An arginine, set in a loop just ahead of a helical proline, marked one side of the binding site on the target, a Roadblock/LAMTOR2 domain-containing protein from Parachela. A strand and its adjoining loop formed the other side. The binder was a 115-residue nanobody. All structures and binding effects described here were computed, and none was measured.

Target sequence: MAEELKRSIQEVMKATPGVRGVVIGDRDGVPILRVHDETVPETAFRPGFLSSVGFATDQASKLGHGKARHIISIHERHQMIHFQMDPLILTVIADADANTGILLSLDKELSDVMEAVRIAVQ

Starting binder sequence: QVQLVESGGGLVQAGGSLRLSCAASGFTSIPDYMYWYRQAPGKEREWVAAINDDSSDTEYADSVKGRFTISRDNAKNTVYLQMNSLKPEDTAVYYCYVLEWIMYWGQGTQVTVSA

The two are predicted to dock like this:
Amino acid sequence: MAEELKRSIQEVMKATPGVRGVVIGDRDGVPILRVHDETVPETAFRPGFLSSVGFATDQASKLGHGKARHIISIHERHQMIHFQMDPLILTVIADADANTGILLSLDKELSDVMEAVRIAVQ
Amino acid sequence: QVQLVESGGGLVQAGGSLRLSCAASGFTSIPDYMYWYRQAPGKEREWVAAINDDSSDTEYADSVKGRFTISRDNAKNTVYLQMNSLKPEDTAVYYCYVLEWIMYWGQGTQVTVSA
Repeated sequence: MAEELKRSIQEVMKATPGVRGVVIGDRDGVPILRVHDETVPETAFRPGFLSSVGFATDQASKLGHGKARHIISIHERHQMIHFQMDPLILTVIADADANTGILLSLDKELSDVMEAVRIAVQ
Repeated sequence: QVQLVESGGGLVQAGGSLRLSCAASGFTSIPDYMYWYRQAPGKEREWVAAINDDSSDTEYADSVKGRFTISRDNAKNTVYLQMNSLKPEDTAVYYCYVLEWIMYWGQGTQVTVSA
């Protein structure tokens, strides 16, 4: 089962140009799993950073536009999309110049993986 | 089989010190990063400290910076947390955590700091 999840994530990453990493965490920002290449710095997995995503999502949901569905941050080398898939957070790490619109479909492409992880941790 | 086993917890007065250990076994190679987390009653788990494989990169939560020191002995596959100047707020179960591609947790060790 665990190796099957890893392989499924790797296949989606391989099929999606510019994706460098996938992290699945809980709502407290604690990582459950990660699949990435060597270009993703270890700091991307530090608990202090990932817990900030949960806080940011909560604040964004208070702006009067309903619950935030995802957060996108674009930086010099990478962009990140954090999908809210309660009780999990799916984080996609990609090249800064990757097509953001294509990346936004990855919650659907990984929905079976996310369901399997949700069941395993509950 | 992968195991993380914490030890060294106990009851200590405020201002005192404790040293926690986490023995790792069953990994195919030494873990790159090892972490300490803690969880107080009724609160979420919080990160405390991190150390990489050669100890060149250490990091601490602001609440423990200057009081706690993380170290590791790769010959023993063991990580340590030296806790000095302990406060009642440090009372928690302390957990060892490793993230390879998937997470591993220890069973936890109780630290209780009395006023």

Residues were numbered sequentially along each chain, without an antibody numbering scheme. Each round mutated the best binder so far, called the parent.

## Round 1: position 103

Serine was put in place of CDR3 Met103, which packed against target Ile32 and shared a backbone hydrogen bond with it. The mutation was predicted to enhance affinity and was carried forward. Serine kept both contacts and added a hydrogen bond to the Ile32 backbone, while binder Trp101 reached target Val35. A small hydroxyl side chain probably suited the exposed polar edge of this strand.

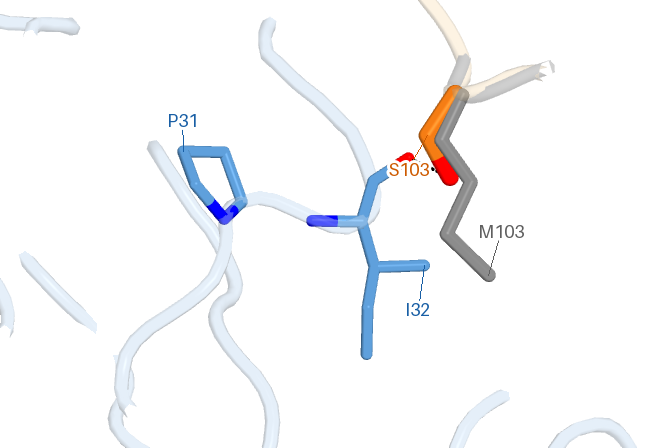
Serine in place of Met103 beside target Pro31 and Ile32, with the old side chain gray, the new one orange and target residues blue. Only one of the repeated predictions is pictured each time, with dashes for its possible hydrogen bonds; a bond that most other predictions lack is treated as absent in the text.

## Round 2: position 99

Proline was put in place of CDR3 Leu99, which lay against target Pro31 and Arg34 and hydrogen-bonded to Arg34 through its backbone. This made the binder's predicted binding far worse, and the parent stayed. No reliable pose emerged. Proline's rigid ring may have distorted the stretch of CDR3 that paired with the target strand.

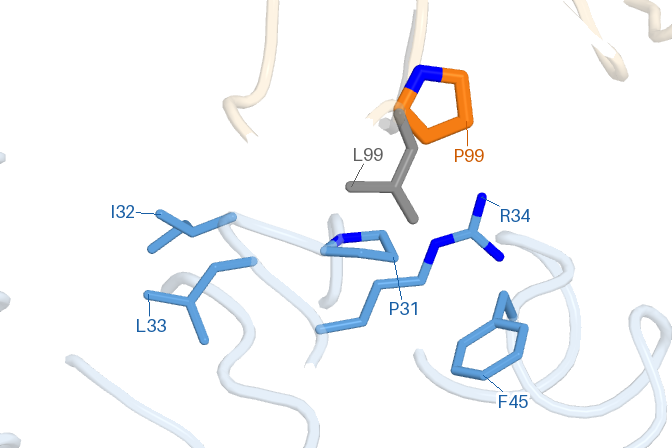
Proline in place of Leu99, overlaid on the parent's pose, with target Pro31, Arg34 and Phe45.

## Round 3: positions 35, 53 and 100

This round put valine in place of Tyr35, lysine in place of Asp53 and aspartate in place of Glu100. Tyr35 (CDR1) touched target Pro47, Asp53 (CDR2) had no steady contact, and the Glu100 backbone (CDR3) bonded to target Arg34. The computed effect on binding was favorable, and all three were kept.

The contacts at these positions persisted, but others shifted. Binder Asp32 gained a salt bridge to target Arg34, and binder Tyr33 and Trp47 reached target Pro47 and Gly48, respectively. Losses included the salt bridge from binder Glu59 to target Arg46. The smaller valine may have let its neighbors settle closer, although no mutation could be credited individually.

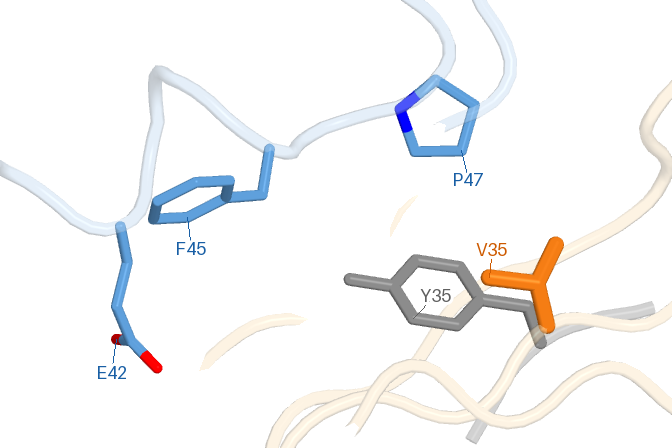
Valine in place of Tyr35, with target Glu42, Phe45 and Pro47.

## Round 4: positions 33 and 97

Tryptophan was put in place of both Tyr33 and Tyr97. Tyr33 (CDR1) rested on target Phe45, Arg46 and Pro47, while Tyr97 (CDR3) packed on target Val30 and hydrogen-bonded to the Pro31 backbone. The predicted outcome was a loss of affinity, so neither was kept. Trp33 touched target Glu42 and Arg46 but left Phe45 and Pro47. Trp97 packed without the hydrogen bond, and binder Leu99 lost its bond to target Arg34. Either larger ring could have disturbed the fit.

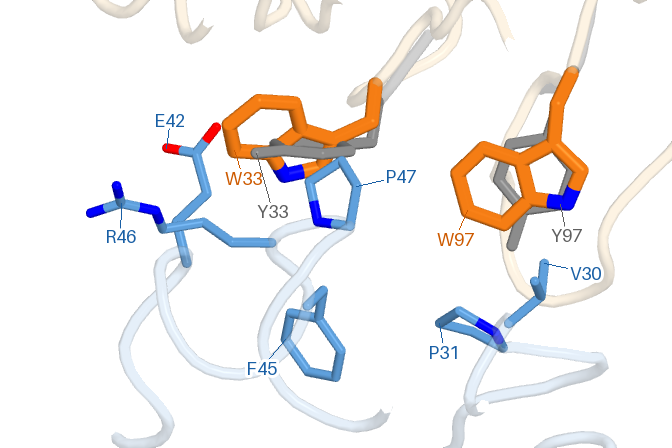
Tryptophan in place of Tyr33 and Tyr97, with target Val30, Pro31, Glu42, Arg46 and Pro47.

## Round 5: positions 33 and 97

Threonine was put in place of Tyr33 and leucine in place of Tyr97, the rings lying on target Phe45 to Pro47 and on Val30, respectively. In silico, affinity fell far below that of the parent, which was retained. Thr33 made no steady contact, Leu97 only grazed target Val30 and Pro31, and binder Asn52 let go of target Glu42. The shorter side chains probably could not span the gaps.

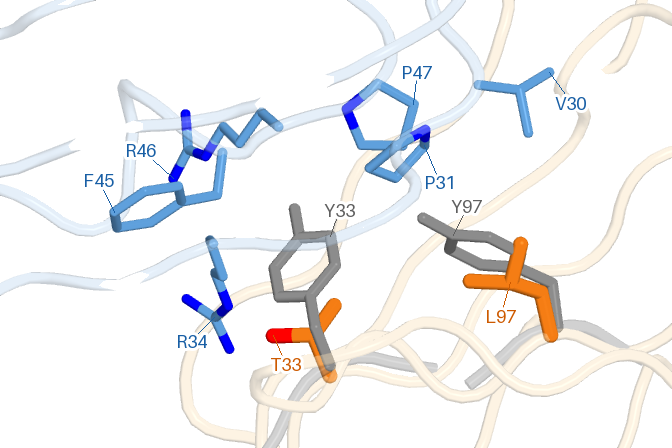
Threonine in place of Tyr33 and leucine in place of Tyr97, with target Val30, Pro31, Arg46 and Pro47.

## Round 6: positions 52, 97 and 99

Tyrosine was put in place of Asn52, histidine in place of Tyr97 and alanine in place of Leu99. Asn52 (CDR2) hydrogen-bonded to target Glu42, Tyr97 held target Val30 and Pro31, and Leu99 by now touched target Phe45 as well as Pro31 and Arg34. The set was predicted to reduce affinity sharply and was dropped. The complex could not be modelled with confidence. Shrinking two neighboring CDR3 side chains may have removed too much packing.

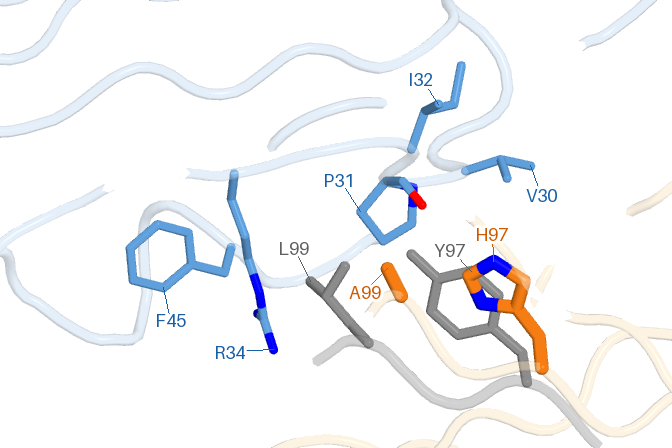
Alanine in place of Leu99 and histidine in place of Tyr97, with target Val30, Pro31, Arg34 and Phe45.

## Round 7: position 52

Tyrosine in place of Asn52, the partner of target Glu42, was then tested alone. The variant was expected to bind about as well as the parent, which stayed. Tyr52 packed on and hydrogen-bonded to target Arg46, while binder Asp32 lost its salt bridge and Glu59 its packing. Gains and losses apparently balanced, which pointed to the CDR3 mutations as the likelier cause of the decline in round 6.

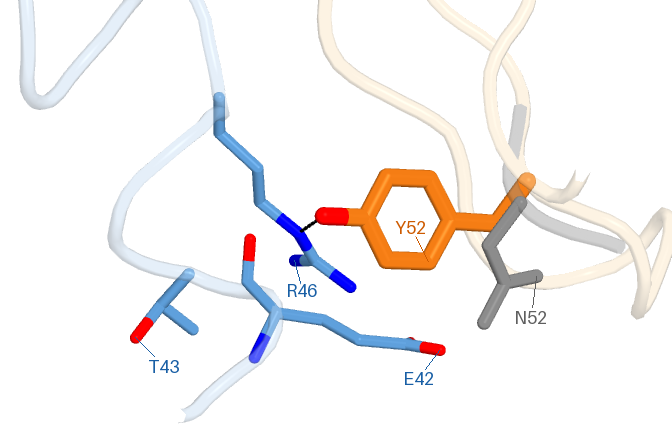
Tyrosine in place of Asn52, with target Glu42, Thr43 and Arg46.

## Round 8: position 30

Threonine was put in place of CDR1 Ile30, which had no steady target contact. The computed effect was neutral, and the mutation was not adopted. Threonine also stayed clear of the target, consistent with a position outside the interface.

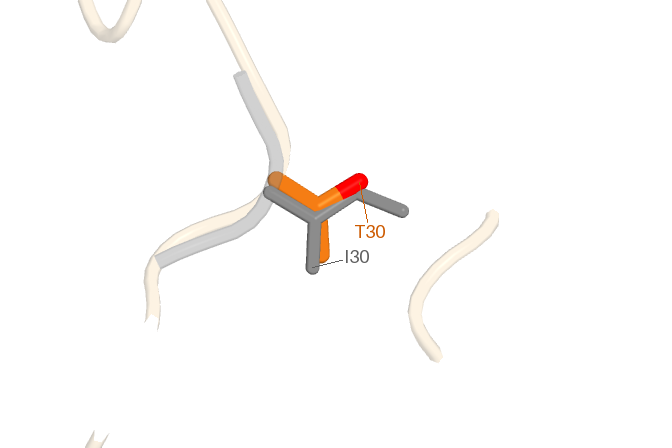
Threonine in place of Ile30, with no target residue near enough to draw.

## Round 9: positions 33, 97 and 103

This round put phenylalanine in place of Tyr33, tryptophan in place of Tyr97 and leucine in place of Ser103. The tyrosines covered target Phe45 to Pro47 and Val30 to Pro31, and Ser103 hydrogen-bonded to the backbone of target Pro31 and Ile32. A large loss of affinity was predicted, and the parent stayed. Phe33 missed Phe45, Trp97 touched only Val30, and Leu103 kept just its packing and main-chain bond with Ile32. Three hydroxyls vanished together, and the hydrogen bonds lost at 97 and 103 plausibly contributed.

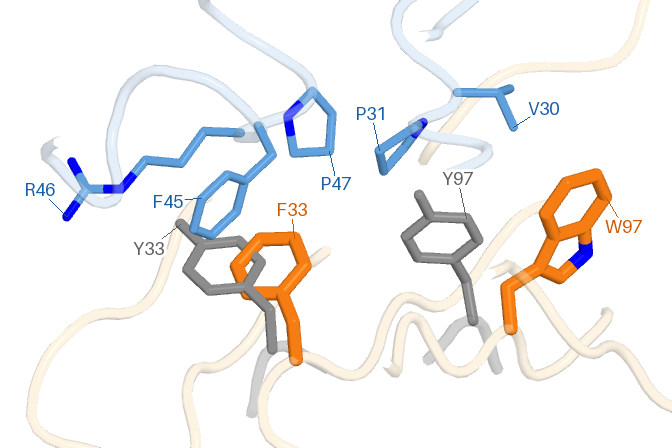
Phenylalanine in place of Tyr33 and tryptophan in place of Tyr97, with target Val30, Pro31, Phe45, Arg46 and Pro47.

## Round 10: positions 35, 57 and 99

Phenylalanine was put in place of Val35, and tryptophan in place of both Asp57 and Leu99. Val35 touched target Pro47, Asp57 (CDR2) formed a salt bridge with target Arg46, and Leu99 contacted target Pro31, Arg34 and Phe45. Modelled affinity dropped steeply relative to the parent, and the set was discarded. No dependable pose was found. Crowding by three large rings, loss of the salt bridge, or both could have been responsible.

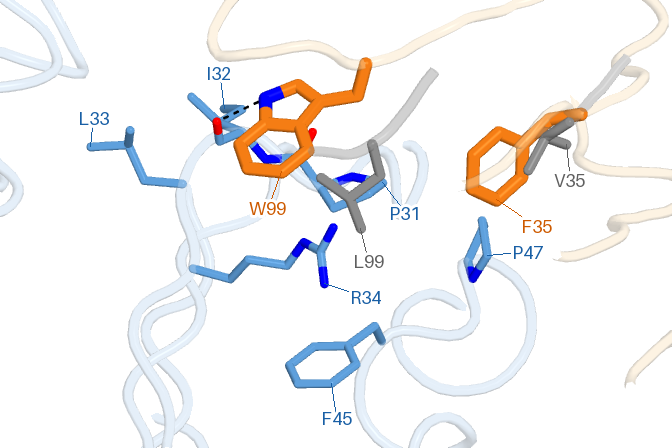
Tryptophan in place of Leu99 and phenylalanine in place of Val35, with target Pro31, Arg34, Phe45 and Pro47.

## Round 11: position 97

Isoleucine was put in place of Tyr97, which packed on target Val30 and bonded to the Pro31 backbone. The mutation was predicted to reduce affinity and was not kept. Isoleucine only brushed Val30, and new hydrogen bonds from binder Tyr37 to the backbone of target Gly29 and Val30 apparently did not compensate. Tyrosine's combination of reach and a hydroxyl seemed to matter here.

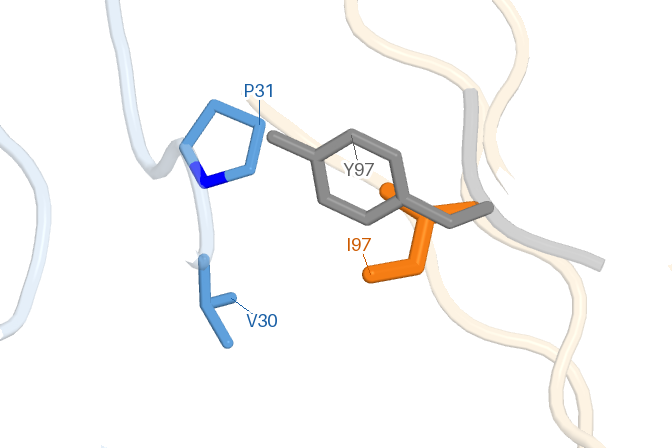
Isoleucine in place of Tyr97, with target Val30 and Pro31.

## Round 12: position 50

Serine was put in place of CDR2 Ala50, which sat against target Pro47. This made predicted binding worse, and alanine was retained. Serine scarcely met Pro47, binder Leu99 lost target Phase-side packing on Phe45, and binder Ser103 lost its bond to target Pro31. A polar hydroxyl probably suited the nonpolar proline ring less well than a methyl group did.

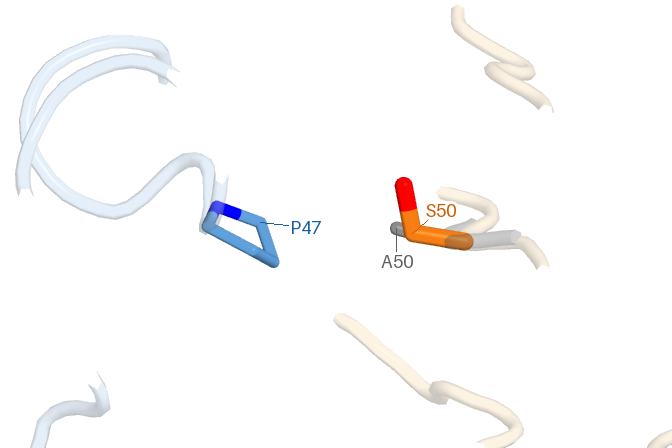
Serine in place of Ala50, with target Pro47.

## Round 13: position 99

Valine was put in place of Leu99, which touched target Pro31, Arg34 and Phe45. The computed effect was strongly unfavorable, and the parent stayed. Valine kept the contacts with Pro31 and Arg34, including the backbone bond, but did not reach Phe45. Leucine's extra length probably allowed it to bridge the two sides of the site.

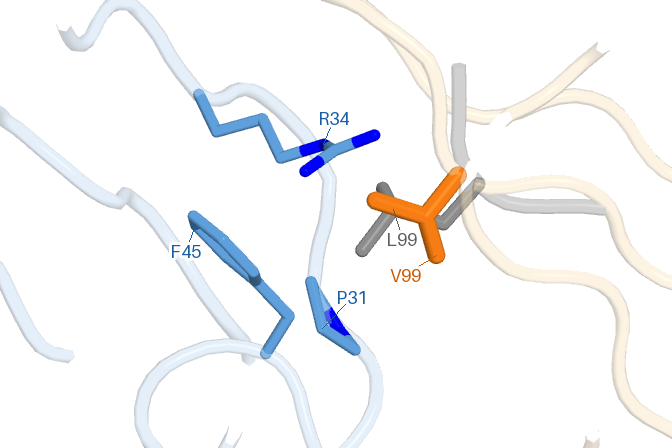
Valine in place of Leu99, with target Pro31, Arg34 and Phe45.

## Round 14: positions 34 and 102

Serine was put in place of CDR1 Met34, which had no steady target contact, and leucine in place of CDR3 Ile102, which skimmed target Ile32 and Leu33. The predicted outcome was a gain of affinity, and both were carried forward. Leu102 packed on Leu33, Ser34 stayed off the target, and binder Asp32 no longer lay near the like-charged target Glu42. Closer packing or reduced repulsion could have explained the gain, but the mutations were not tested separately.

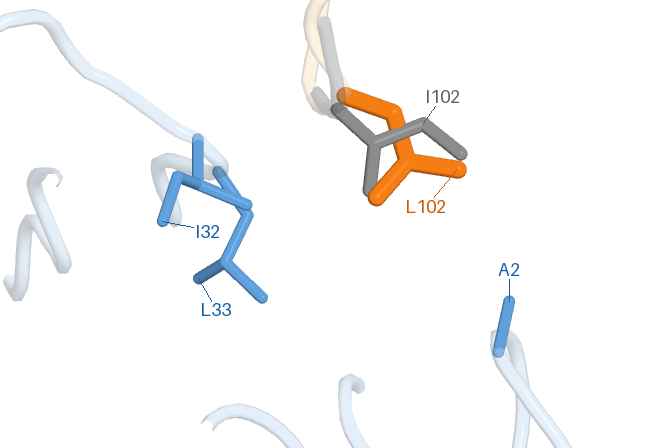
Leucine in place of Ile102, with target Ala2, Ile32 and Leu33.

## Round 15: position 101

Asparagine was put in place of CDR3 Trp101, which covered target Ala2, Lys6, Leu33 and Val35 and paired with the Arg34 backbone. In silico, affinity declined greatly, and tryptophan was retained. Asn101 kept only the backbone pairing, and binder Leu99 lost its bond to target Arg34. A small polar side chain presumably could not cover this patch between helix and strand.

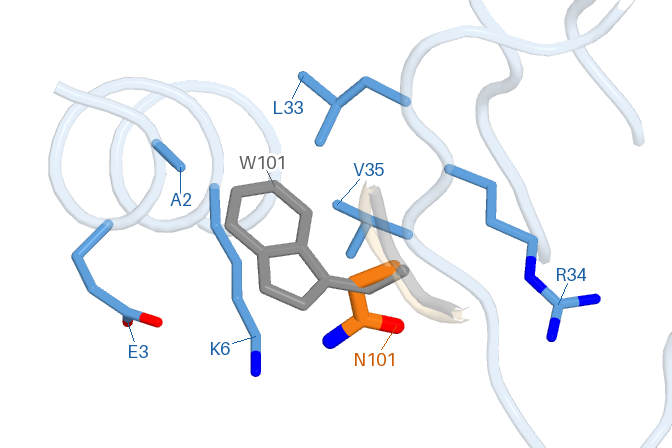
Asparagine in place of Trp101, with target Ala2, Lys6, Leu33, Arg34 and Val35.

## Round 16: positions 33 and 103

Phenylalanine was put in place of Tyr33, which lay on target Phe45 to Pro47, and lysine in place of Ser103, which bonded to target Pro31 and Ile32. The pair was predicted to be strongly affinity-reducing and was dropped. Without a reliable pose, no contacts could explain the result. As in round 9, Phe33 accompanied the loss of Ser103, so their effects remained entangled.

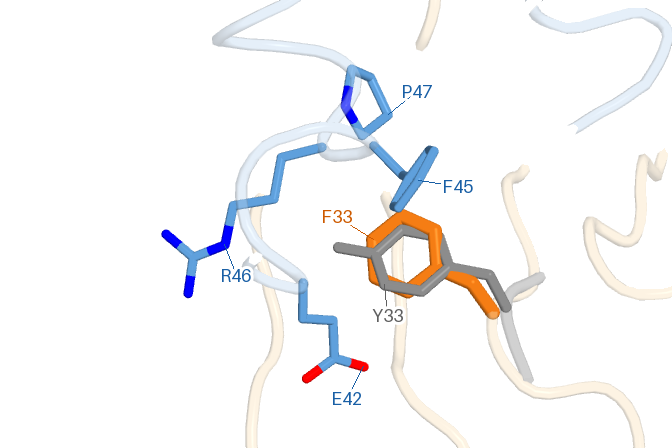
Phenylalanine in place of Tyr33, overlaid on the parent's pose, with target Phe45, Arg46 and Pro47.

## Round 17: positions 33 and 50

Tryptophan was put in place of Tyr33, which packed on target Phe45 to Pro47, and isoleucine in place of Ala50, which touched Pro47. The variant was expected to bind worse, and the parent stayed. Trp33 kept its packing and added contacts with target Glu42, but Ile50 left Pro47 and binder Trp47 lost target Pro47 and Gly48. The added bulk may have pushed this face of the binder away.

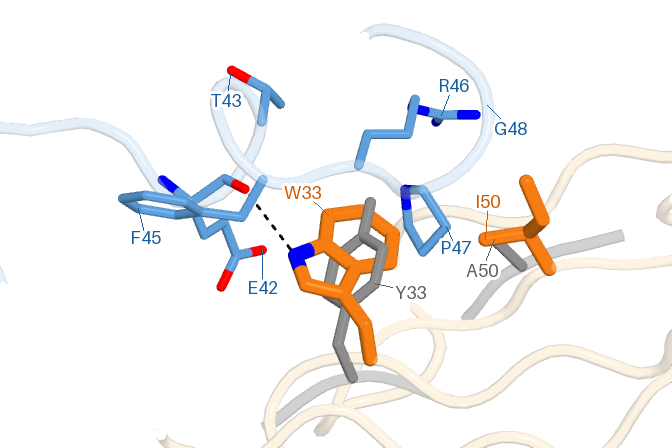
Tryptophan in place of Tyr33 and isoleucine in place of Ala50, with target Glu42, Arg46, Pro47 and Gly48.

## Final design and target preferences

The best design came from round 14 and differed from the start by Ser34, Val35, Lys53, Asp100, Leu102 and Ser103. It was predicted to bind far better than the starting binder, with a confidently modelled interface.

Final binder sequence: QVQLVESGGGLVQAGGSLRLSCAASGFTSIPDYSVWYRQAPGKEREWVAAINKDSSDTEYADSVKGRFTISRDNAKNTVYLQMNSLKPEDTAVYYCYVLDWLSYWGQGTQVTVSA

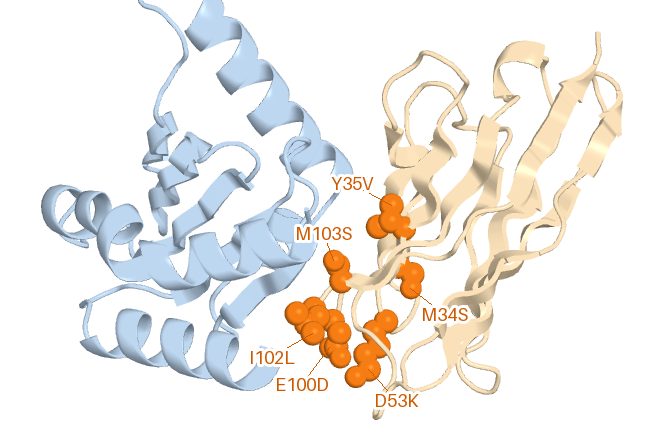
The final complex, with the target pale blue, the binder pale orange and side chains differing from the start as orange spheres.

The predictions favored a CDR3 paired with the target strand from Ile32 to Arg34. Single mutations supported tyrosine at binder position 97 for target Val30 and Pro31, leucine at 99 to reach target Phe45, tryptophan at 101 to cover the nonpolar patch, and serine at 103 to bond to the target backbone. Leucine at 102 was favored only as part of a pair.

Around target Pro47, the predictions favored small nonpolar Ala50 and, less conclusively, Val35 and Tyr33, neither of which was varied alone. In the final model, binder Asp32 and Asp57 formed salt bridges with target Arg34 and Arg46, respectively, and binder framework Arg45 paired with target Asp26 and Asp28. Binder positions 30 and 52 tolerated the mutations tried. The predictions argued against proline at 99, smaller side chains at 97, 99 or 101, a hydroxyl at 50, and combinations that added bulk around target Pro47.